# Reading a minibinder interface on a YokE-like PH domain

Target, a YokE-like PH domain-containing protein from Treponema: MNEERKQFFIELEKKIGDAVEELEFVCINADKKTYAALSLVSSRSELWGLLVFCAHGLYFYVSPSENFMAQMFREMTHGKKPSEQLIDFGRIEAFETELPPKKWYNIFFTDVKHRVDASFALEKNRYYFTMTTLAPAAGVQERIQKKLRGISAST

Starting minibinder, 66 residues: MEKFSNQPIRILKFMVEEVVELYKKGEISKGEALKLIKSALAQFGGDDPEEAKKLYREVKEALLKE

Folding the sequences together gives this model.
């Protein structure tokens, strides 16, 4: 791990207040109602962020970012720059993850090896979204479940 | 909340490094790698468009030489 990555980990630990063990680059794909239920803001159905595995928690971090068109519009309107987002996934009620089912048609969809299906409860509703993982989804999904079990056992 | 001016580009660089490594390990195809980088650029490229373009060119060249 180079010096730039080490400094980035240190900055994340300060923001979160928990020791960072691992990161995974993840793209959430969700509709607007689901983003609102996650307390996340996205102008698109896709939202890249970092799934941060900490000593005592599991977090989703989104950097302050904007596409080129949004930047131009903000400059023209004197609008606010987007802010970073940090969501505690470890405190989401009934948070479940699973791998897509192994079916014959899945051999035609290369994205399946990098997709985790997710769902959670909020105010008696259940919301669904997917995560595209850079690393193979099986390993990421296993680490998510292990972390969630660890957080639950500690409370 | 204070914004770090180069934060999206730092994340993009880290993502590019990981995507290239996954390709070299045979875990993703060249097409999948380019698709992932394009998706990331749509979110992270606006803060420093010239650096984002440079990164994209570097990835394309690295993947094409393989």

The site centres on a nonpolar patch formed by target F8, F25, W48 and L134, bordered by charged residues and a loop around S65. The binder lays helices 1 and 2 across it, with helix 3 mostly to one side. Every structure and binding effect here is a model's prediction, not an experimental finding.

Substitutions are always in the binder, and each variant is built on and compared with the best design so far.

## The charged face of helix 1

Q: What does R10->N + E17->R do in helix 1?

A: This variant is expected to be a weaker binder, so it is set aside. Binder R10 forms a salt bridge with target E11, whereas neutral N10 finds no steady partner. Position 17 trades its bridge with target R5 for one with E4, and binder F14 loses a backbone hydrogen bond to R5. The new pairing may not repay these losses, though the two substitutions cannot be judged separately.

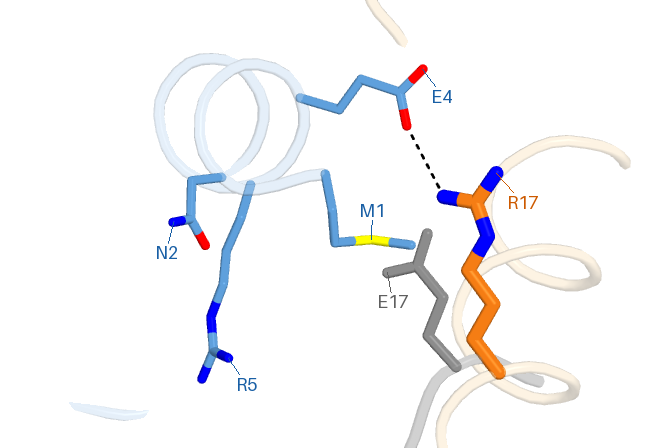
E17->R near target E4 and R5, with the old side chain in gray, the new one in orange and target residues in blue. Each close-up shows one of several predicted models, with close polar atoms joined by dashes; the text follows the consensus of the predictions, so the two can differ.

## Around target L134 and W48

Q: How does L22->H + Q43->Y, one substitution in each interface helix, fare?

A: A far weaker binder is expected, and the pair is dropped. Binder L22 normally rests on target L134, while Q43 lies against target L47 and W48 and hydrogen-bonds to the W48 backbone. The variant has no reliably modelled placement, so its contacts cannot be read. A bulky tyrosine might disrupt the backbone bond, but the more polar histidine could also contribute.

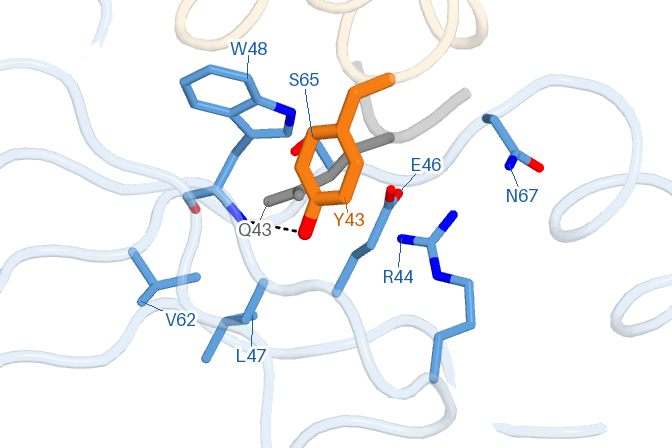
Q43->Y beside target E46, L47, W48 and S65.

Q: Does I37->T in helix 2 matter?

A: Predicted binding stays about the same, and I37 is kept. Neither side chain makes steady contact with the target, which probably explains the indifference.

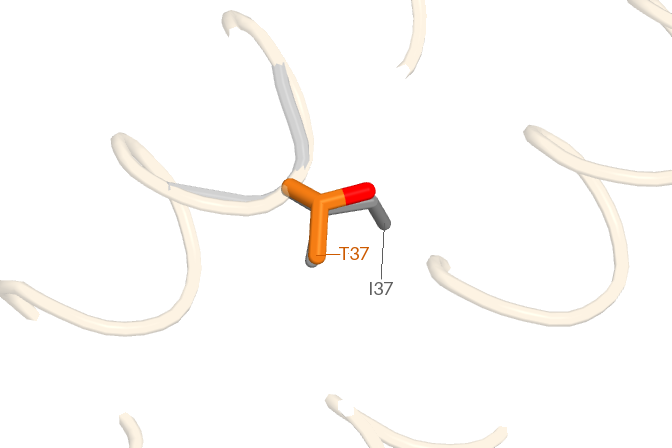
I37->T, with no target residue close enough to draw.

Q: What about A40->P, further along that helix?

A: It is expected to be a stronger binder and becomes the best design so far. Alanine only grazes target W48, while proline sits against its ring. Nearby contacts shift too, with binder I11 reaching target L50 and binder L22 moving from target L134 to A135. Proline usually strains a helix, so the gain may reflect this resettling as much as the side chain itself.

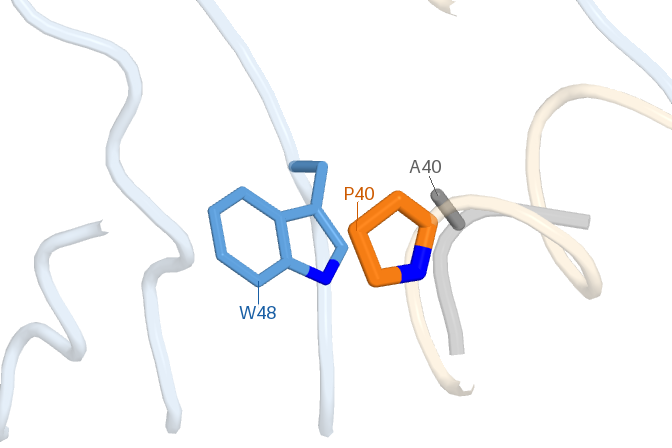
A40->P next to target W48.

## The two ends of helix 1

Q: What follows from Q7->E + E27->Q, early in helix 1 and in the loop after it?

A: The pair is expected to make a stronger binder, and both are carried forward. Binder Q7 hydrogen-bonds to target Y61 and touches S63. E7 keeps those contacts and adds a hydrogen bond to S63, contact with F8 and a salt bridge with K15, despite lying near the target's acidic E11 and E84. Binder E27 only brushes target P136, whereas Q27 makes a backbone hydrogen bond with target K113. Either substitution could supply the gain.

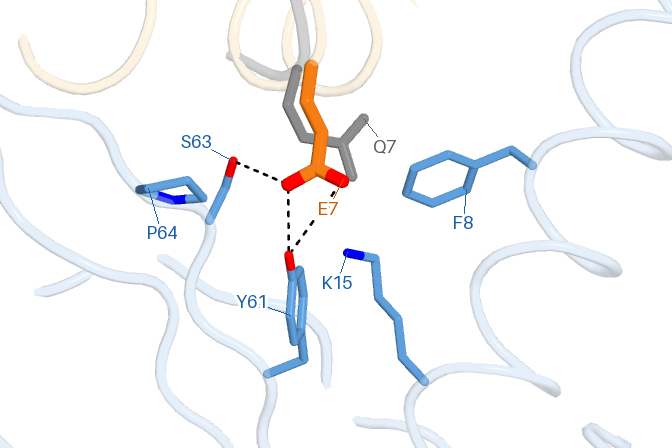
Q7->E among target F8, K15, Y61 and S63.

## The middle of helix 2

Q: Where does P40->A + L41->V lead?

A: Again a stronger binder is expected, and this becomes the best design so far. The restored A40 now lies against target W48, as proline did, and neither leucine nor valine at 41 steadily touches the target. Binder L22 regains target L134, while binder E32 loses polar links to target K113 and H114. These contacts do not clearly explain the gain, but proline is evidently not required in this setting.

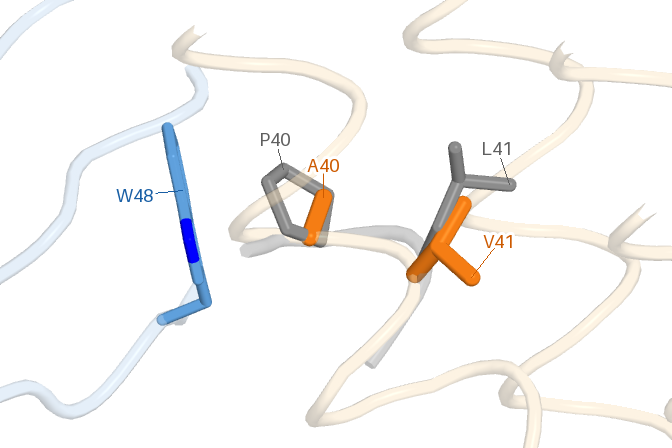
P40->A + L41->V, with target W48 drawn.

## The nonpolar centre

Q: What happens with L22->Y, late in helix 1?

A: Binding is expected to be essentially unchanged, so leucine stays. Both side chains cover target L134 and A135. The position seems to have room for a ring without rewarding it.

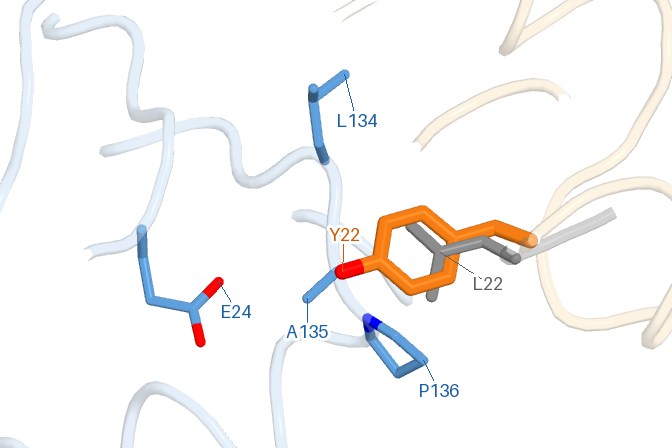
L22->Y beside target L134, A135 and P136.

Q: How does M15->Q, in the middle of helix 1, compare?

A: The expectation is a weaker binder, and M15 is retained. Methionine spans target F25, W48 and L134, while glutamine touches F25 and W48 but misses L134. Binder I11 also loses contact with target F25. A polar amide is probably a poor substitute for a flexible, oily side chain in this patch.

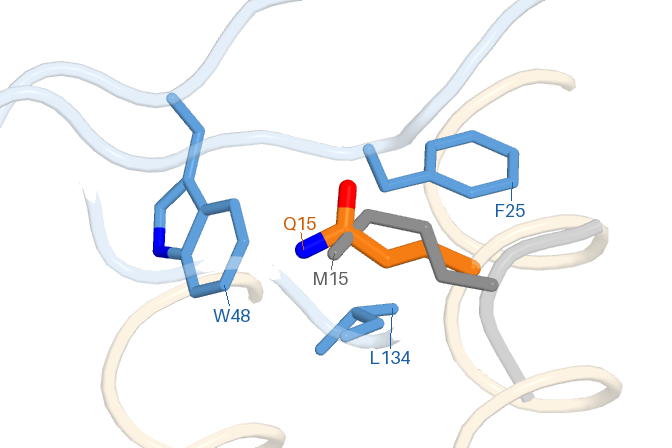
M15->Q facing target F25, W48 and L134.

Q: What is the effect of E18->D + L36->F, in helices 1 and 2?

A: This is expected to be neither a stronger nor a weaker binder, and it is not adopted. Binder E18 lies near the like-charged target E24, whereas the shorter D18 bridges to target R5, and both touch target F25. F36 keeps leucine's contacts with target W48, T132 and L134 and adds H114. Contacts that look favorable need not improve the prediction.

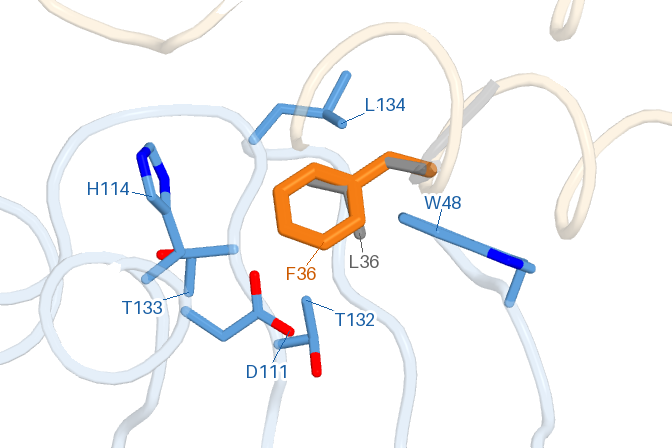
L36->F among target W48, H114, T132 and L134.

Q: What comes of M15->I + L36->M?

A: Together they are expected to give a weaker binder, so neither is kept. Binder I15 holds target F25 and W48 but, like glutamine, loses L134. Binder M36 retains target W48 while losing T132 and L134. Thinner coverage of L134 is a plausible cause, though this variant alone cannot assign the blame.

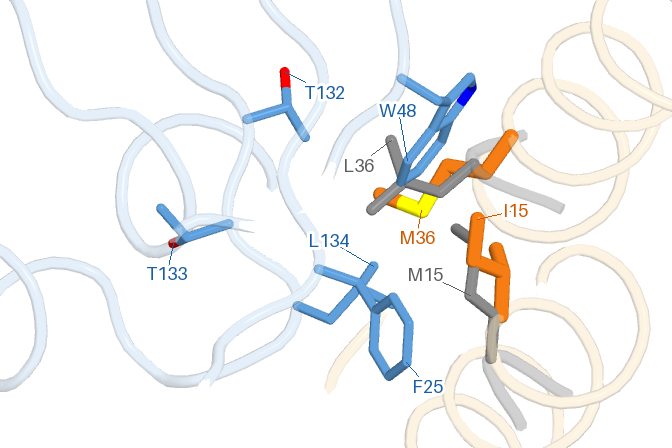
M15->I + L36->M around target F25, W48, T132 and L134.

Q: And L36->M by itself?

A: No real change in binding is predicted, and L36 stays. With binder M15 in place, M36 keeps leucine's contacts with target W48, T132 and L134 and also reaches H114 and T133. This points to M15->I as the likely liability in the previous variant, alone or in combination. Isoleucine is nonpolar but short and branched, so reach appears to matter at position 15.

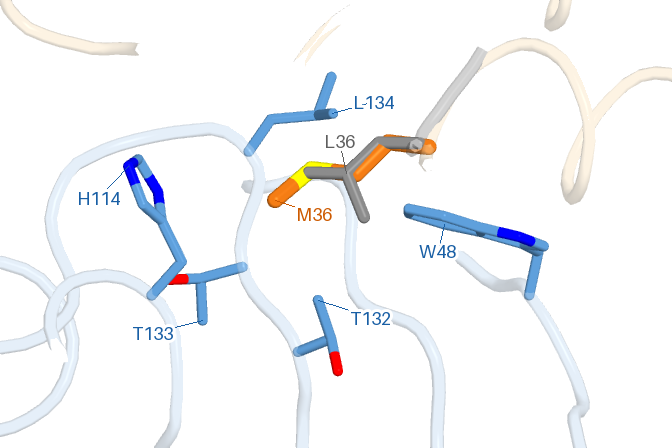
L36->M near target W48, H114, T132, T133 and L134.

## The rim and the target's S65 loop

Q: What does F4->A + K13->R do, in the opening loop and helix 1?

A: The variant is expected to bind about as well as the best design so far, which stays in place. Binder F4 leans on target P64, K81 and P82, and binder K13 forms a salt bridge with target E4. Neither replacement makes steady contact, suggesting that these peripheral interactions contribute little.

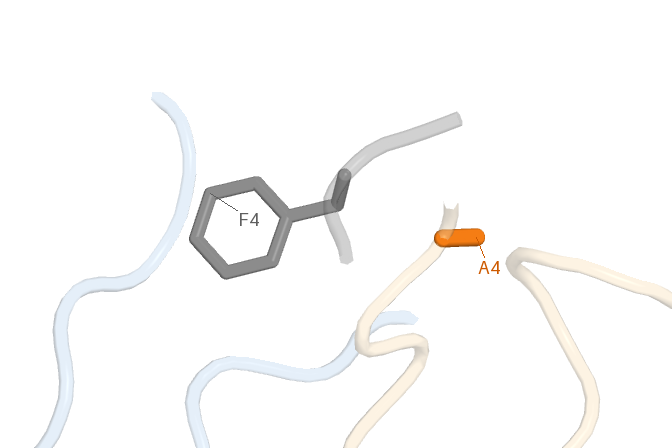
F4->A, with the old binder laid onto the new pose and no target residue close enough to draw.

Q: How about P8->Q, near the start of helix 1?

A: A weaker binder is expected, so proline remains. Binder P8 sits against target S65, while Q8 instead touches S63 and P64 and hydrogen-bonds to the S63 backbone. Meanwhile binder Q43 loses a backbone hydrogen bond with target S65, and binder L36 loses target T132. The compact, rigid proline may seat the binder in a way that the new bond cannot replace.

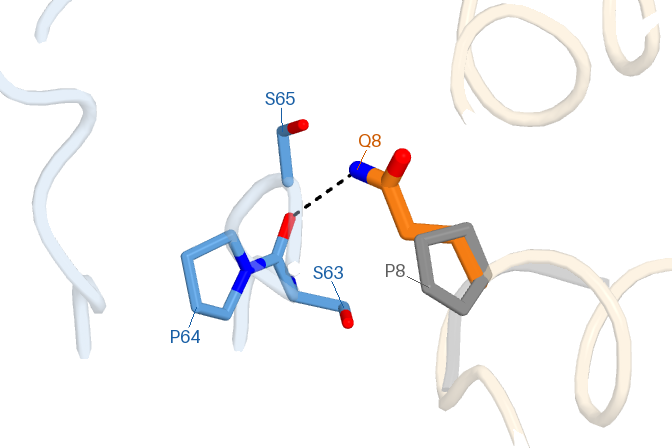
P8->Q beside target S63, P64 and S65.

Q: Does A42->K in helix 2 make a difference?

A: Expected binding holds level, and alanine is kept. Both residues only skim target R44 and N67, so the added charge probably has little to act on.

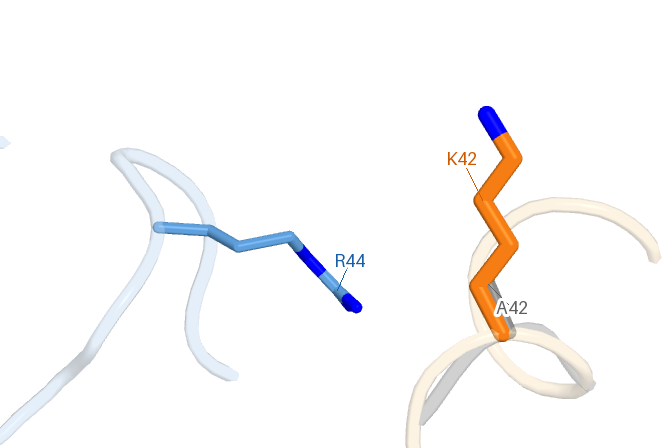
A42->K near target R44.

Q: What results from M1->E + K65->A, at the binder's two ends?

A: Predicted binding is much the same, and the pair is not taken up. Neither position steadily contacts the target before or after, consistent with their charges mattering little.

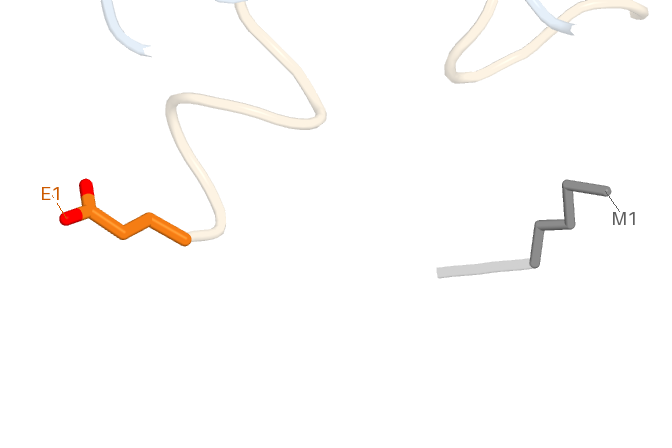
M1->E, with the old binder laid onto the new pose and no target residue close enough to draw.

Q: How does R10->N + Q43->L, in helices 1 and 2, turn out?

A: It is expected to be a far weaker binder and is discarded. No dependable bound arrangement emerges. The substitutions remove the arginine that pairs with target E11 and the glutamine amide that bonds to the target W48 backbone, a bond leucine's side chain cannot make. R10->N appeared earlier with a smaller loss, and both severe losses involve replacing Q43. That implicates position 43, although it is never changed alone.

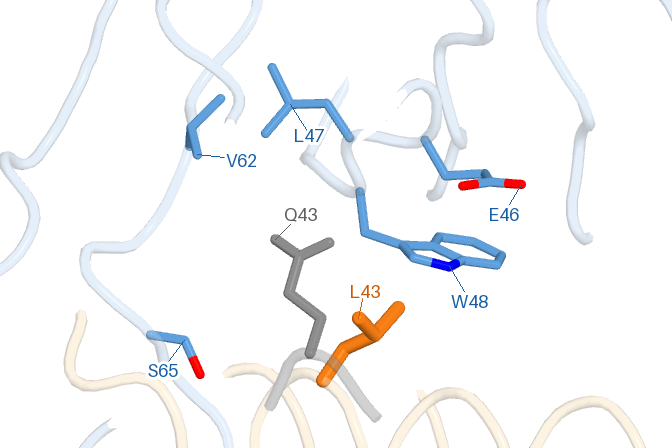
Q43->L beside target E46, L47, W48 and S65.

## What this target wants

The best design overall carries Q7->E + E27->Q + L41->V, with alanine back at position 40. It has a confidently modelled interface and is expected to be a far stronger binder than the starting design.

Final sequence: MEKFSNEPIRILKFMVEEVVELYKKGQISKGEALKLIKSAVAQFGGDDPEEAKKLYREVKEALLKE

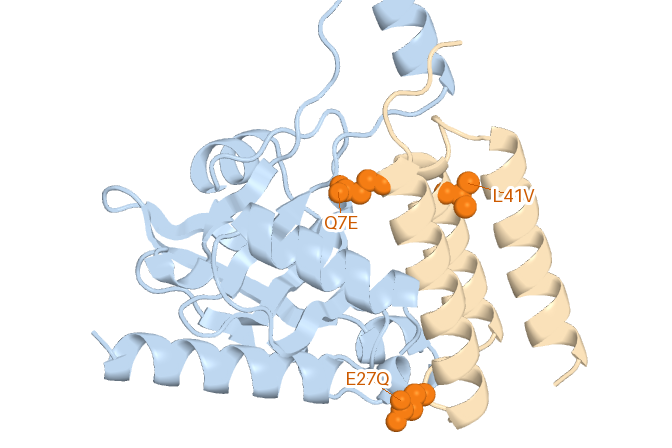
The final complex, with the target in pale blue, the binder in pale orange and side chains that differ from the start as orange spheres.

The predictions favor nonpolar coverage of target F8, F25, W48 and L134. Binder M15 is central, apparently needing both length and oiliness. Binder I11, F14, V19 and F44 complete this surface, though none is varied here. Position 22 accepts leucine or tyrosine, position 36 accepts several large nonpolar side chains, and compact residues suit position 40.

Around that centre, the predictions favor binder P8 against target S65 and binder Q43 bonded to the target W48 backbone. Binder E7 near target K15, Y61 and S63 is favored together with Q27, and binder R10 and E17 are best left facing target E11 and R5, although this evidence comes from paired substitutions.

They argue against polar or short, branched residues at binder position 15, glutamine at 8 and, with less certainty about the cause, tyrosine or leucine at 43. The changes tried at binder positions 1, 4, 13, 37, 42 and 65 offer little predicted benefit.